The site addressed on this target, an HTH iclR-type domain-containing protein, posed a problem of mixed chemistry. Its helices and loops placed nonpolar side chains among histidines and charged residues, so a binder had to cover hydrophobic surface without stranding polar groups that would otherwise be solvated.

Target sequence: MREALWALLMDAARSGRTLTYAEVARSLQLPPPHTIHKAALLIEDLMHSQAASNEPQLASFVVSKARGGLPAPGFFILARELGLYDGAGEGAEARAFVEGEHERCRSMY

Starting binder, a 115-residue nanobody: QLQLVESGGGLVQAGGSMRLSCAASRNIINVIVGWHRQAPGKQRELVAKIGAIGTKYADSVKGRFTISRDNTKNTVYLQMNSLKVEDTAVYYCAAFYPDLLITYWGQGTQVTVSS

Predicted starting complex, target first:
Amino acid sequence: MREALWALLMDAARSGRTLTYAEVARSLQLPPPHTIHKAALLIEDLMHSQAASNEPQLASFVVSKARGGLPAPGFFILARELGLYDGAGEGAEARAFVEGEHERCRSMY
Amino acid sequence: QLQLVESGGGLVQAGGSMRLSCAASRNIINVIVGWHRQAPGKQRELVAKIGAIGTKYADSVKGRFTISRDNTKNTVYLQMNSLKVEDTAVYYCAAFYPDLLITYWGQGTQVTVSS
Repeated sequence: MREALWALLMDAARSGRTLTYAEVARSLQLPPPHTIHKAALLIEDLMHSQAASNEPQLASFVVSKARGGLPAPGFFILARELGLYDGAGEGAEARAFVEGEHERCRSMY
Repeated sequence: QLQLVESGGGLVQAGGSMRLSCAASRNIINVIVGWHRQAPGKQRELVAKIGAIGTKYADSVKGRFTISRDNTKNTVYLQMNSLKVEDTAVYYCAAFYPDLLITYWGQGTQVTVSS
């Protein structure tokens, strides 16, 4: 599953698109019930893996439309825990961090 | 800052019973709380979870384990009956906050079932 999520988000990065948690769950064909929770666990696992390898965060392409295209609060909570970002989880600072991660991902792939 | 505190693990003979507790430092009303376990050399697996509308159990524990919660104490319980040696593992409490889309994990508690 980690490889499938990685490839999905890599494709999003290359095409300049973002995905919601629901779209990730659908694209990976995660079995019900609680498909959003299952997607979140996979995304959290990928964040840990990429942080350990000093790679940019592909999880930054998983966003919430209700948050104006920013990742969910959980992305920023985990990014802080991983030592990647110590700022606010919303607003201009958060958007700049996410845009920076998007740029780094596109540069790498 | 959310904290999850597990308790109740230890050594028990096969056929015996044990109750695990997971106390959360914040309310768990809209939270999916579950127990996962990891035996030596195996991947962590879901044992049971409880949300607002229901429970789910792994097939290997159905009929033997019961998950329940007390929202006034922000605590989730796992009652484990008819324990088998195969149930030996580290048991982790996990809480998924849907509003935040993040999972918090406890430190784990060892359960050892001797024959």

All structures and effects on binding were computed by a predictive model, and none was measured. Residues are numbered sequentially along each chain, not by an antibody scheme.

In the starting design, which served as the first lead, CDR3 met the target through Phe96 and the stretch from Leu100 to Thr103. Binder Ile32 in CDR1 and Lys49 in CDR2 both touched target His34, and binder Lys56 lay near the like charge of target Lys38.

## Design 1: L100I and I102T

Two CDR3 mutations, L100I and I102T, were made together. Leu100 had rested on target Pro73 and shared a backbone hydrogen bond with Gly74, while Ile102 had touched target Glu44, Gly74 and Ile77. In this variant, predicted recognition of the target was far poorer. No reliable binding arrangement emerged, and the starting design was kept. Altered branching at position 100 or added polarity at 102 could have been responsible, but the two were not separated.

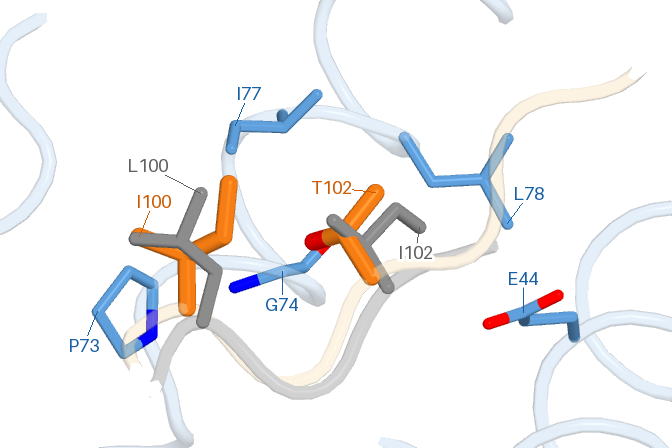
L100I and I102T laid onto the earlier pose near target Glu44, Pro73, Gly74 and Ile77, with old side chains gray, new ones orange and target residues blue. Each close-up shows one of several predicted models, with close polar atoms joined by dashes; the text counts only contacts that most of the models share.

## Design 2: F96P

F96P replaced the CDR3 phenylalanine that lay against target His37 and Ala40. The mutation amounted to a severe downgrade to predicted binding and was dropped. The binder could not be placed with confidence. Proline removes the aromatic ring and constrains the backbone, and either effect may have unsettled the loop.

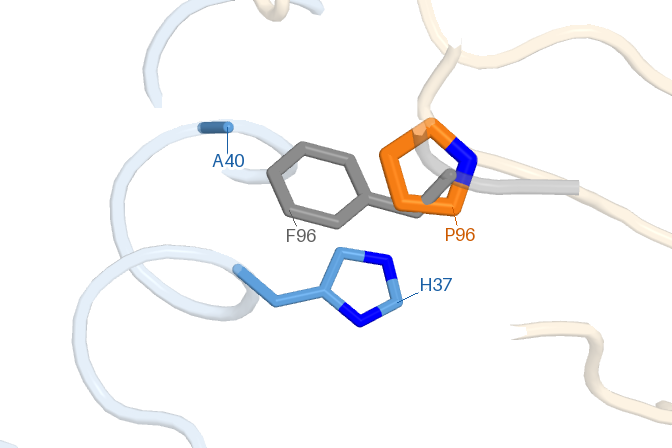
F96P laid onto the earlier pose beside target His37 and Ala40.

## Design 3: Y104R

Y104R changed a CDR3 tyrosine that had only grazed target Ile77. In a word, predicted binding was better, and this design became the current lead. Arg104 formed a salt bridge with target Glu81. Elsewhere, binder Thr103 gained a hydrogen bond to target His37, and binder Ile102 lost contact with target Ile77. The benefit probably came from pairing a long, positive side chain with a carboxylate that tyrosine had left unused.

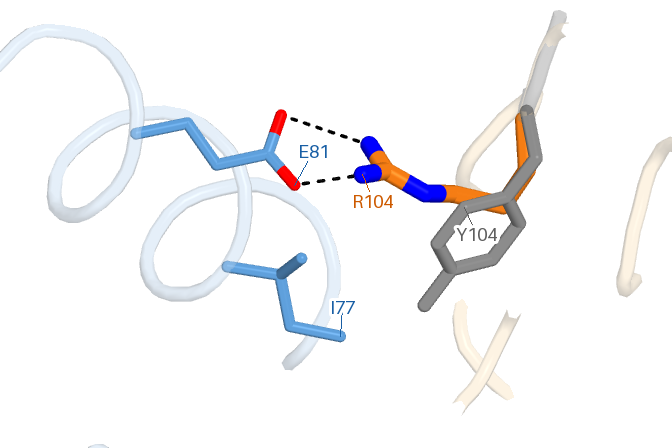
Y104R with target Ile77 and Glu81.

## Design 4: F96I

In the current lead, binder Phe96 covered target Ile36, His37 and Ala40, and F96I exchanged it for a smaller aliphatic residue. What the mutation did to modelled binding was weaken it greatly, so it was set aside. Ile96 reached only His37. Although binder Leu101 picked up target Ile36, the binder lost the Ile32 contact and Lys49 hydrogen bond to target His34, along with the Thr103 bond to target His37. Hydrophobicity alone was apparently no substitute for the breadth of the ring.

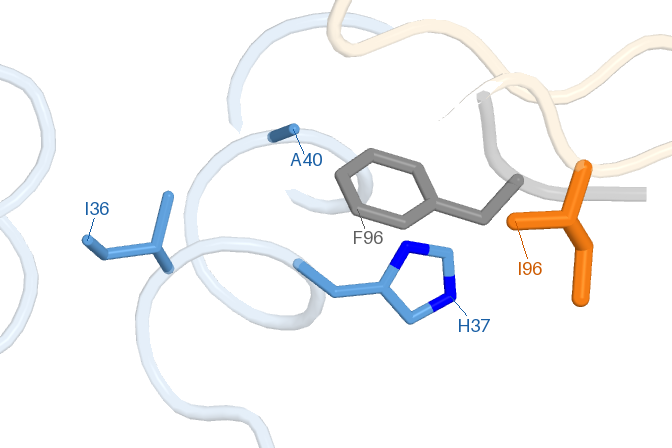
F96I with target Ile36, His37 and Ala40.

## Design 5: I102Q

I102Q put an amide where binder Ile102 had contacted target Glu44 and Gly74. Computed recognition of the target was much poorer in this variant, and isoleucine was retained. With no dependable complex to inspect, one plausible reading was that a flexible, polar side chain fitted badly where a compact hydrocarbon had sat.

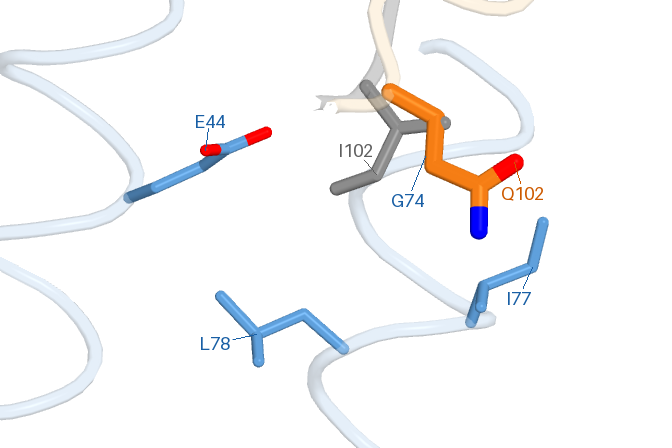
I102Q with target Glu44, Gly74, Ile77 and Leu78.

## Design 6: L100S

L100S shortened the CDR3 leucine that leaned on target Pro73 and bonded through its backbone to Gly74. This was a large downgrade to predicted binding and was not carried forward. Ser100 kept the backbone bond but no longer touched Pro73. Binder Ile32 also parted from target His34, and binder Thr103 lost its bond to target His37. The result suggested that the backbone bond needed support from a side chain covering the proline ring.

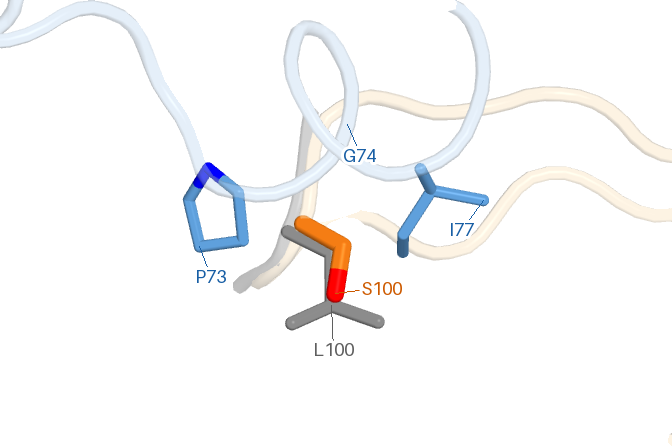
L100S with target Pro73, Gly74 and Ile77.

## Design 7: I102E

I102E introduced a negative charge where binder Ile102 had met target Glu44 and Gly74. Put briefly, the prediction was far worse, and the current lead stood. No convincing bound structure was obtained. A carboxylate here would probably have been costly to desolvate and repelled by Glu44.

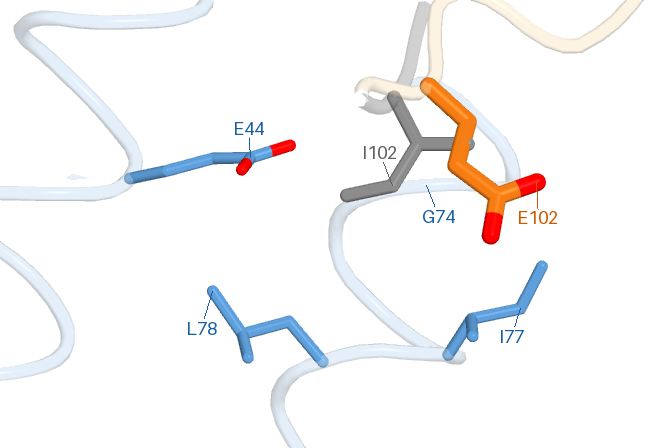
I102E with target Glu44, Gly74, Ile77 and Leu78.

## Design 8: T103H

T103H replaced a CDR3 threonine that touched target Leu41 and hydrogen-bonded to His37 and Glu44, with a further backbone bond to Glu44. The mutation weakened predicted binding and was not kept. His103 preserved the bonds to Glu44 and pressed against target His37, Ala40, Leu41 and Glu44, but made no hydrogen bond to His37. Binder Ile32 gained contact with target His37, and binder Ile102 shifted from target Glu44 to Ile77. The extra packing seemingly did not repay the loss of a small, well-placed hydroxyl.

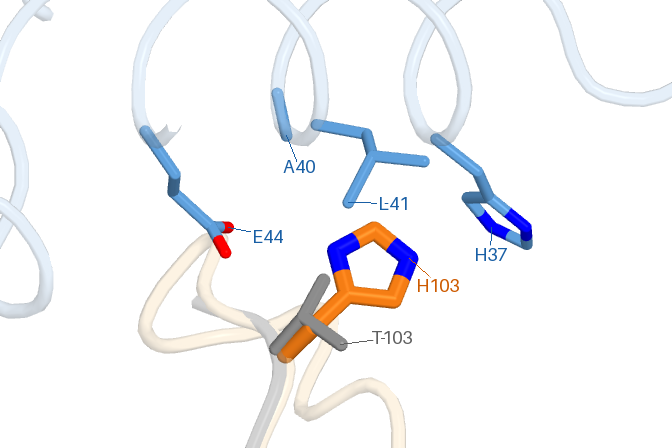
T103H with target His37, Ala40, Leu41 and Glu44.

## Design 9: L101E and T103S

L101E and T103S were combined in CDR3. Leu101 had lain against target Tyr21 and Ala72, and Thr103 had engaged target His37, Leu41 and Glu44. In the double variant, modelled recognition was far poorer, and both mutations were discarded. The binding geometry was left uncertain. Placing charge on a largely nonpolar patch was a plausible cause, though the loss of threonine's methyl group could also have contributed.

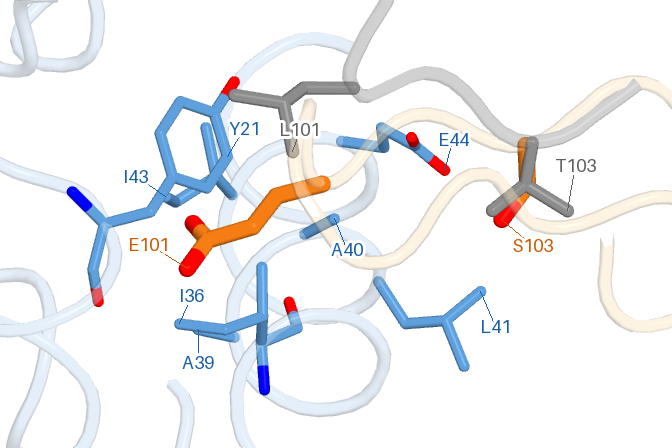
L101E and T103S laid onto the earlier pose near target Tyr21, Ala40, Leu41 and Glu44.

## Design 10: R104L

R104L substituted leucine for the binder arginine paired with target Glu81. The change was a steep downgrade to computed binding, so arginine stayed. Leu104 found no lasting partner, and the hydrogen bonds from binder Lys49 to target His34 and from binder Thr103 to target His37 disappeared. This supported the inference that the salt bridge helped seat the wider interface.

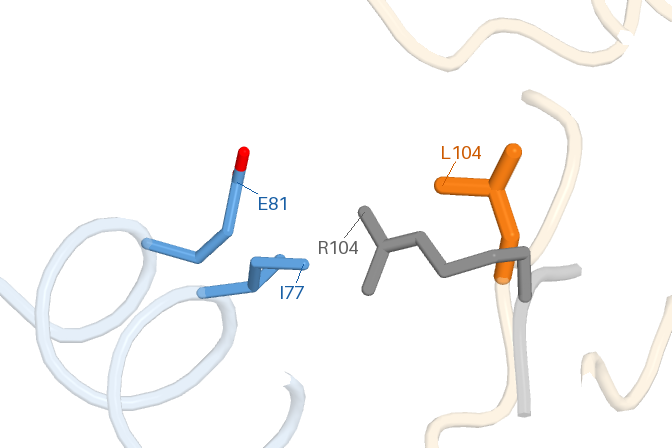
R104L with target Ile77 and Glu81.

## Design 11: D99F

D99F placed an aromatic ring at a CDR3 position where aspartate had scarcely reached target Pro73. The predicted outcome, in one word, was worse, and the current lead was unchanged. Phe99 contacted target Tyr21, Ala40, Ile43, Glu44, Met47, Ala72, Gly74 and Phe75, and its backbone bonded to Glu44. However, the binder sat differently on the target, so accommodating the ring may have come at the expense of a more favorable overall arrangement.

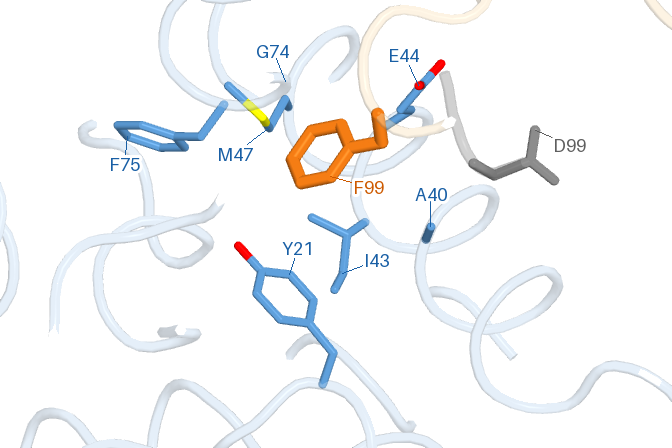
D99F with the old binder laid onto the new pose, near target Tyr21, Ile43, Glu44, Met47 and Phe75.

## Design 12: L100Y

L100Y enlarged the binder residue that covered target Pro73 and bonded to the Gly74 backbone. The mutation left predicted binding about as it was, and leucine remained in the current lead. Tyr100 maintained both interactions and also reached target Ile77. The position appeared to have room for a ring, although the added contact brought no clear benefit.

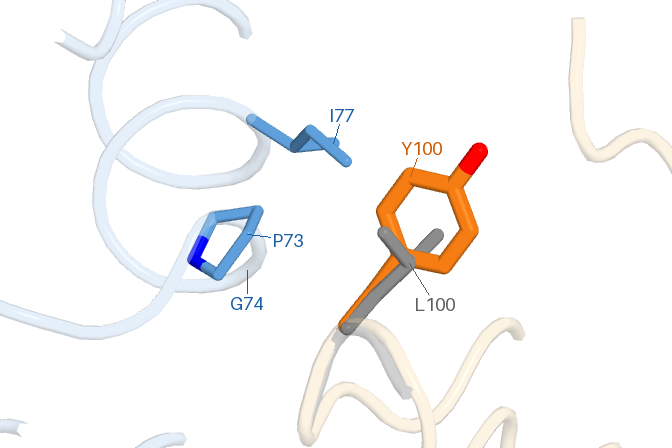
L100Y with target Pro73, Gly74 and Ile77.

## Design 13: L100N

L100N exchanged the same leucine, beside target Pro73 and Gly74, for a polar residue of similar size. In this variant, recognition was predicted to be poorer, and the mutation was dropped. Asn100 retained both the proline contact and the backbone bond, so the contacts alone did not explain the decline. An amide may simply have been a less suitable partner for the nonpolar ring.

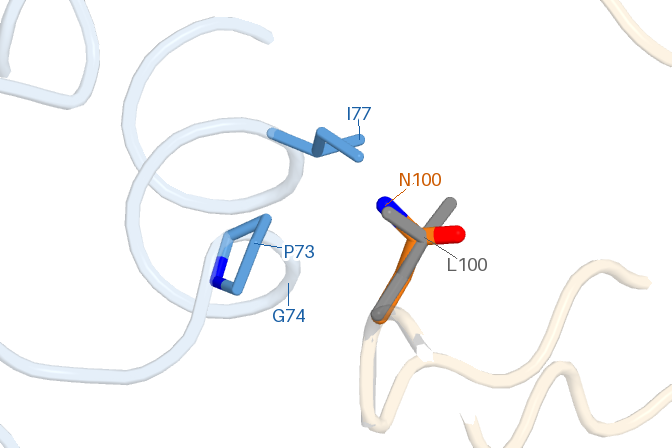
L100N with target Pro73, Gly74 and Ile77.

## Design 14: F96D

F96D put a short acidic side chain in place of the binder ring spanning target Ile36, His37 and Ala40. It represented a major downgrade to expected binding and was rejected. No trustworthy complex was produced. Aspartate probably could neither cover this stretch of helix nor shed its water cheaply against it.

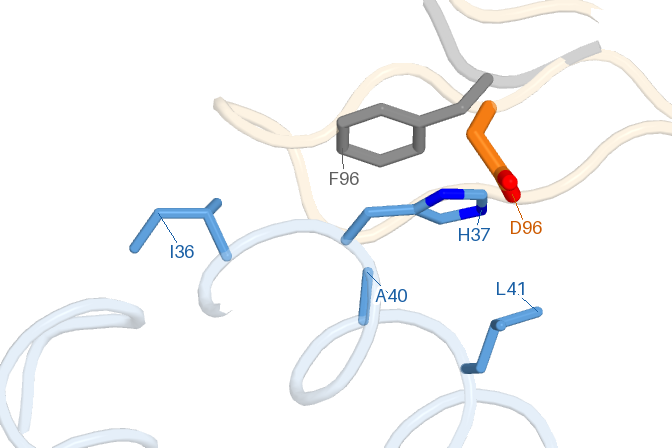
F96D laid onto the earlier pose beside target Ile36, His37, Ala40 and Leu41.

## Design 15: I32L

I32L moved the branch point of the CDR1 side chain that touched target His34. In short, modelled binding was better, and this design, which also carried Y104R, became the current lead. Leu32 contacted both His34 and His37 of the target, while binder Ile102 traded target Glu44 for Ile77. Since the two isomers match in size and are both hydrophobic, the gain most likely reflected shape.

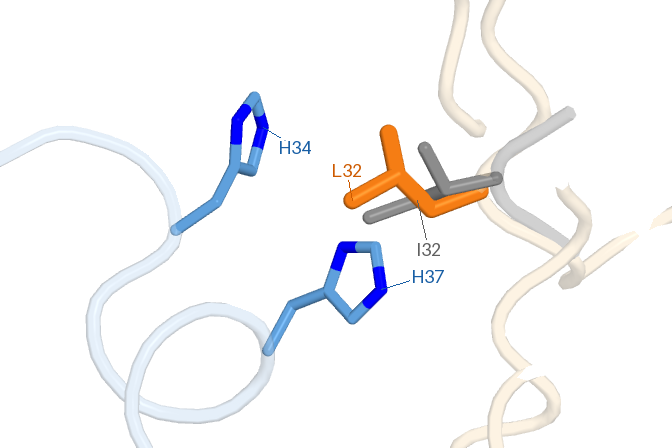
I32L with target His34 and His37.

## Design 16: V33M and K49Q

V33M in CDR1 was paired with K49Q in CDR2. Val33 had made no consistent target contact, whereas Lys49 had lain against target His34 and hydrogen-bonded to it. Together the mutations strengthened predicted binding, and both entered the current lead. Gln49 gave up His34 and bonded to target His37, while Met33 still had no regular partner on the target. The new hydrogen bond may have helped, as might an indirect effect of methionine within the binder, but neither mutation was tested alone.

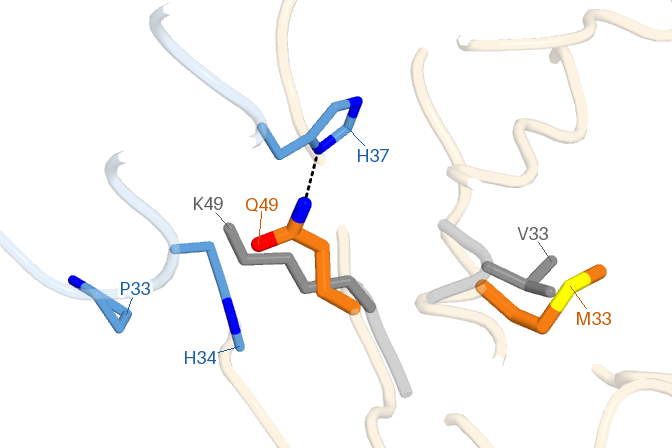
V33M and K49Q with target Pro33, His34 and His37.

## Design 17: I102D

I102D replaced the binder isoleucine that now rested on target Gly74 and Ile77. Predicted recognition of the target was far poorer in this variant, and the current lead was retained. As with glutamine and glutamate here, the binder had no well-defined placement. Because the neutral amide had also fared badly, loss of nonpolar packing was a likelier common cause than charge alone.

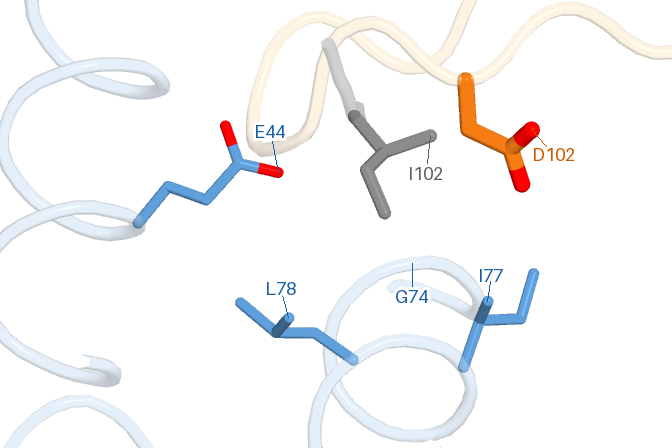
I102D with target Glu44, Gly74, Ile77 and Leu78.

## Final design

Design 16 was the best overall. It carried I32L, V33M, K49Q and Y104R, and its predicted binding was far better than that of the starting design, with a confidently modelled interface.

Final sequence: QLQLVESGGGLVQAGGSMRLSCAASRNIINVLMGWHRQAPGKQRELVAQIGAIGTKYADSVKGRFTISRDNTKNTVYLQMNSLKVEDTAVYYCAAFYPDLLITRWGQGTQVTVSS

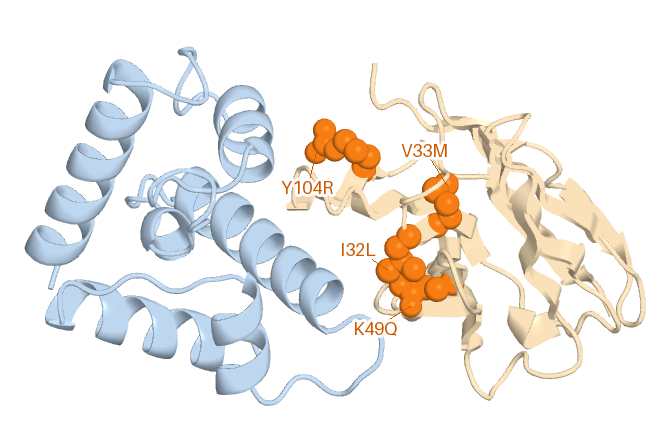
The whole final complex, with the target pale blue, the binder pale orange and the side chains that differ from the start shown as orange spheres.

## What the target asked of a binder

The predictions favored a hydrophobic CDR3 core with specific polar partners around it. Binder position 96 was best served by a broad phenylalanine ring over target Ile36, His37 and Ala40, and position 102 by nonpolar isoleucine against target Gly74 and Ile77. Position 100 accepted leucine or tyrosine over target Pro73, alongside the backbone bond to Gly74. Binder Leu101 covered target Tyr21 and Ala72, although its contribution was never isolated.

Around this core, the predictions favored the small hydroxyl-bearing Thr103, bridging target His37 and Glu44, and the positive Arg104, facing target Glu81. Outside CDR3, they preferred binder Leu32 against target His34 and His37, and Met33 with Gln49 as a pair. They disfavored smaller side chains at 96, small polar ones at 100, polar or acidic ones at 102 and loss of the charge at 104. Bulk that merely added contacts, as with binder Phe99 or His103, also lowered predicted binding.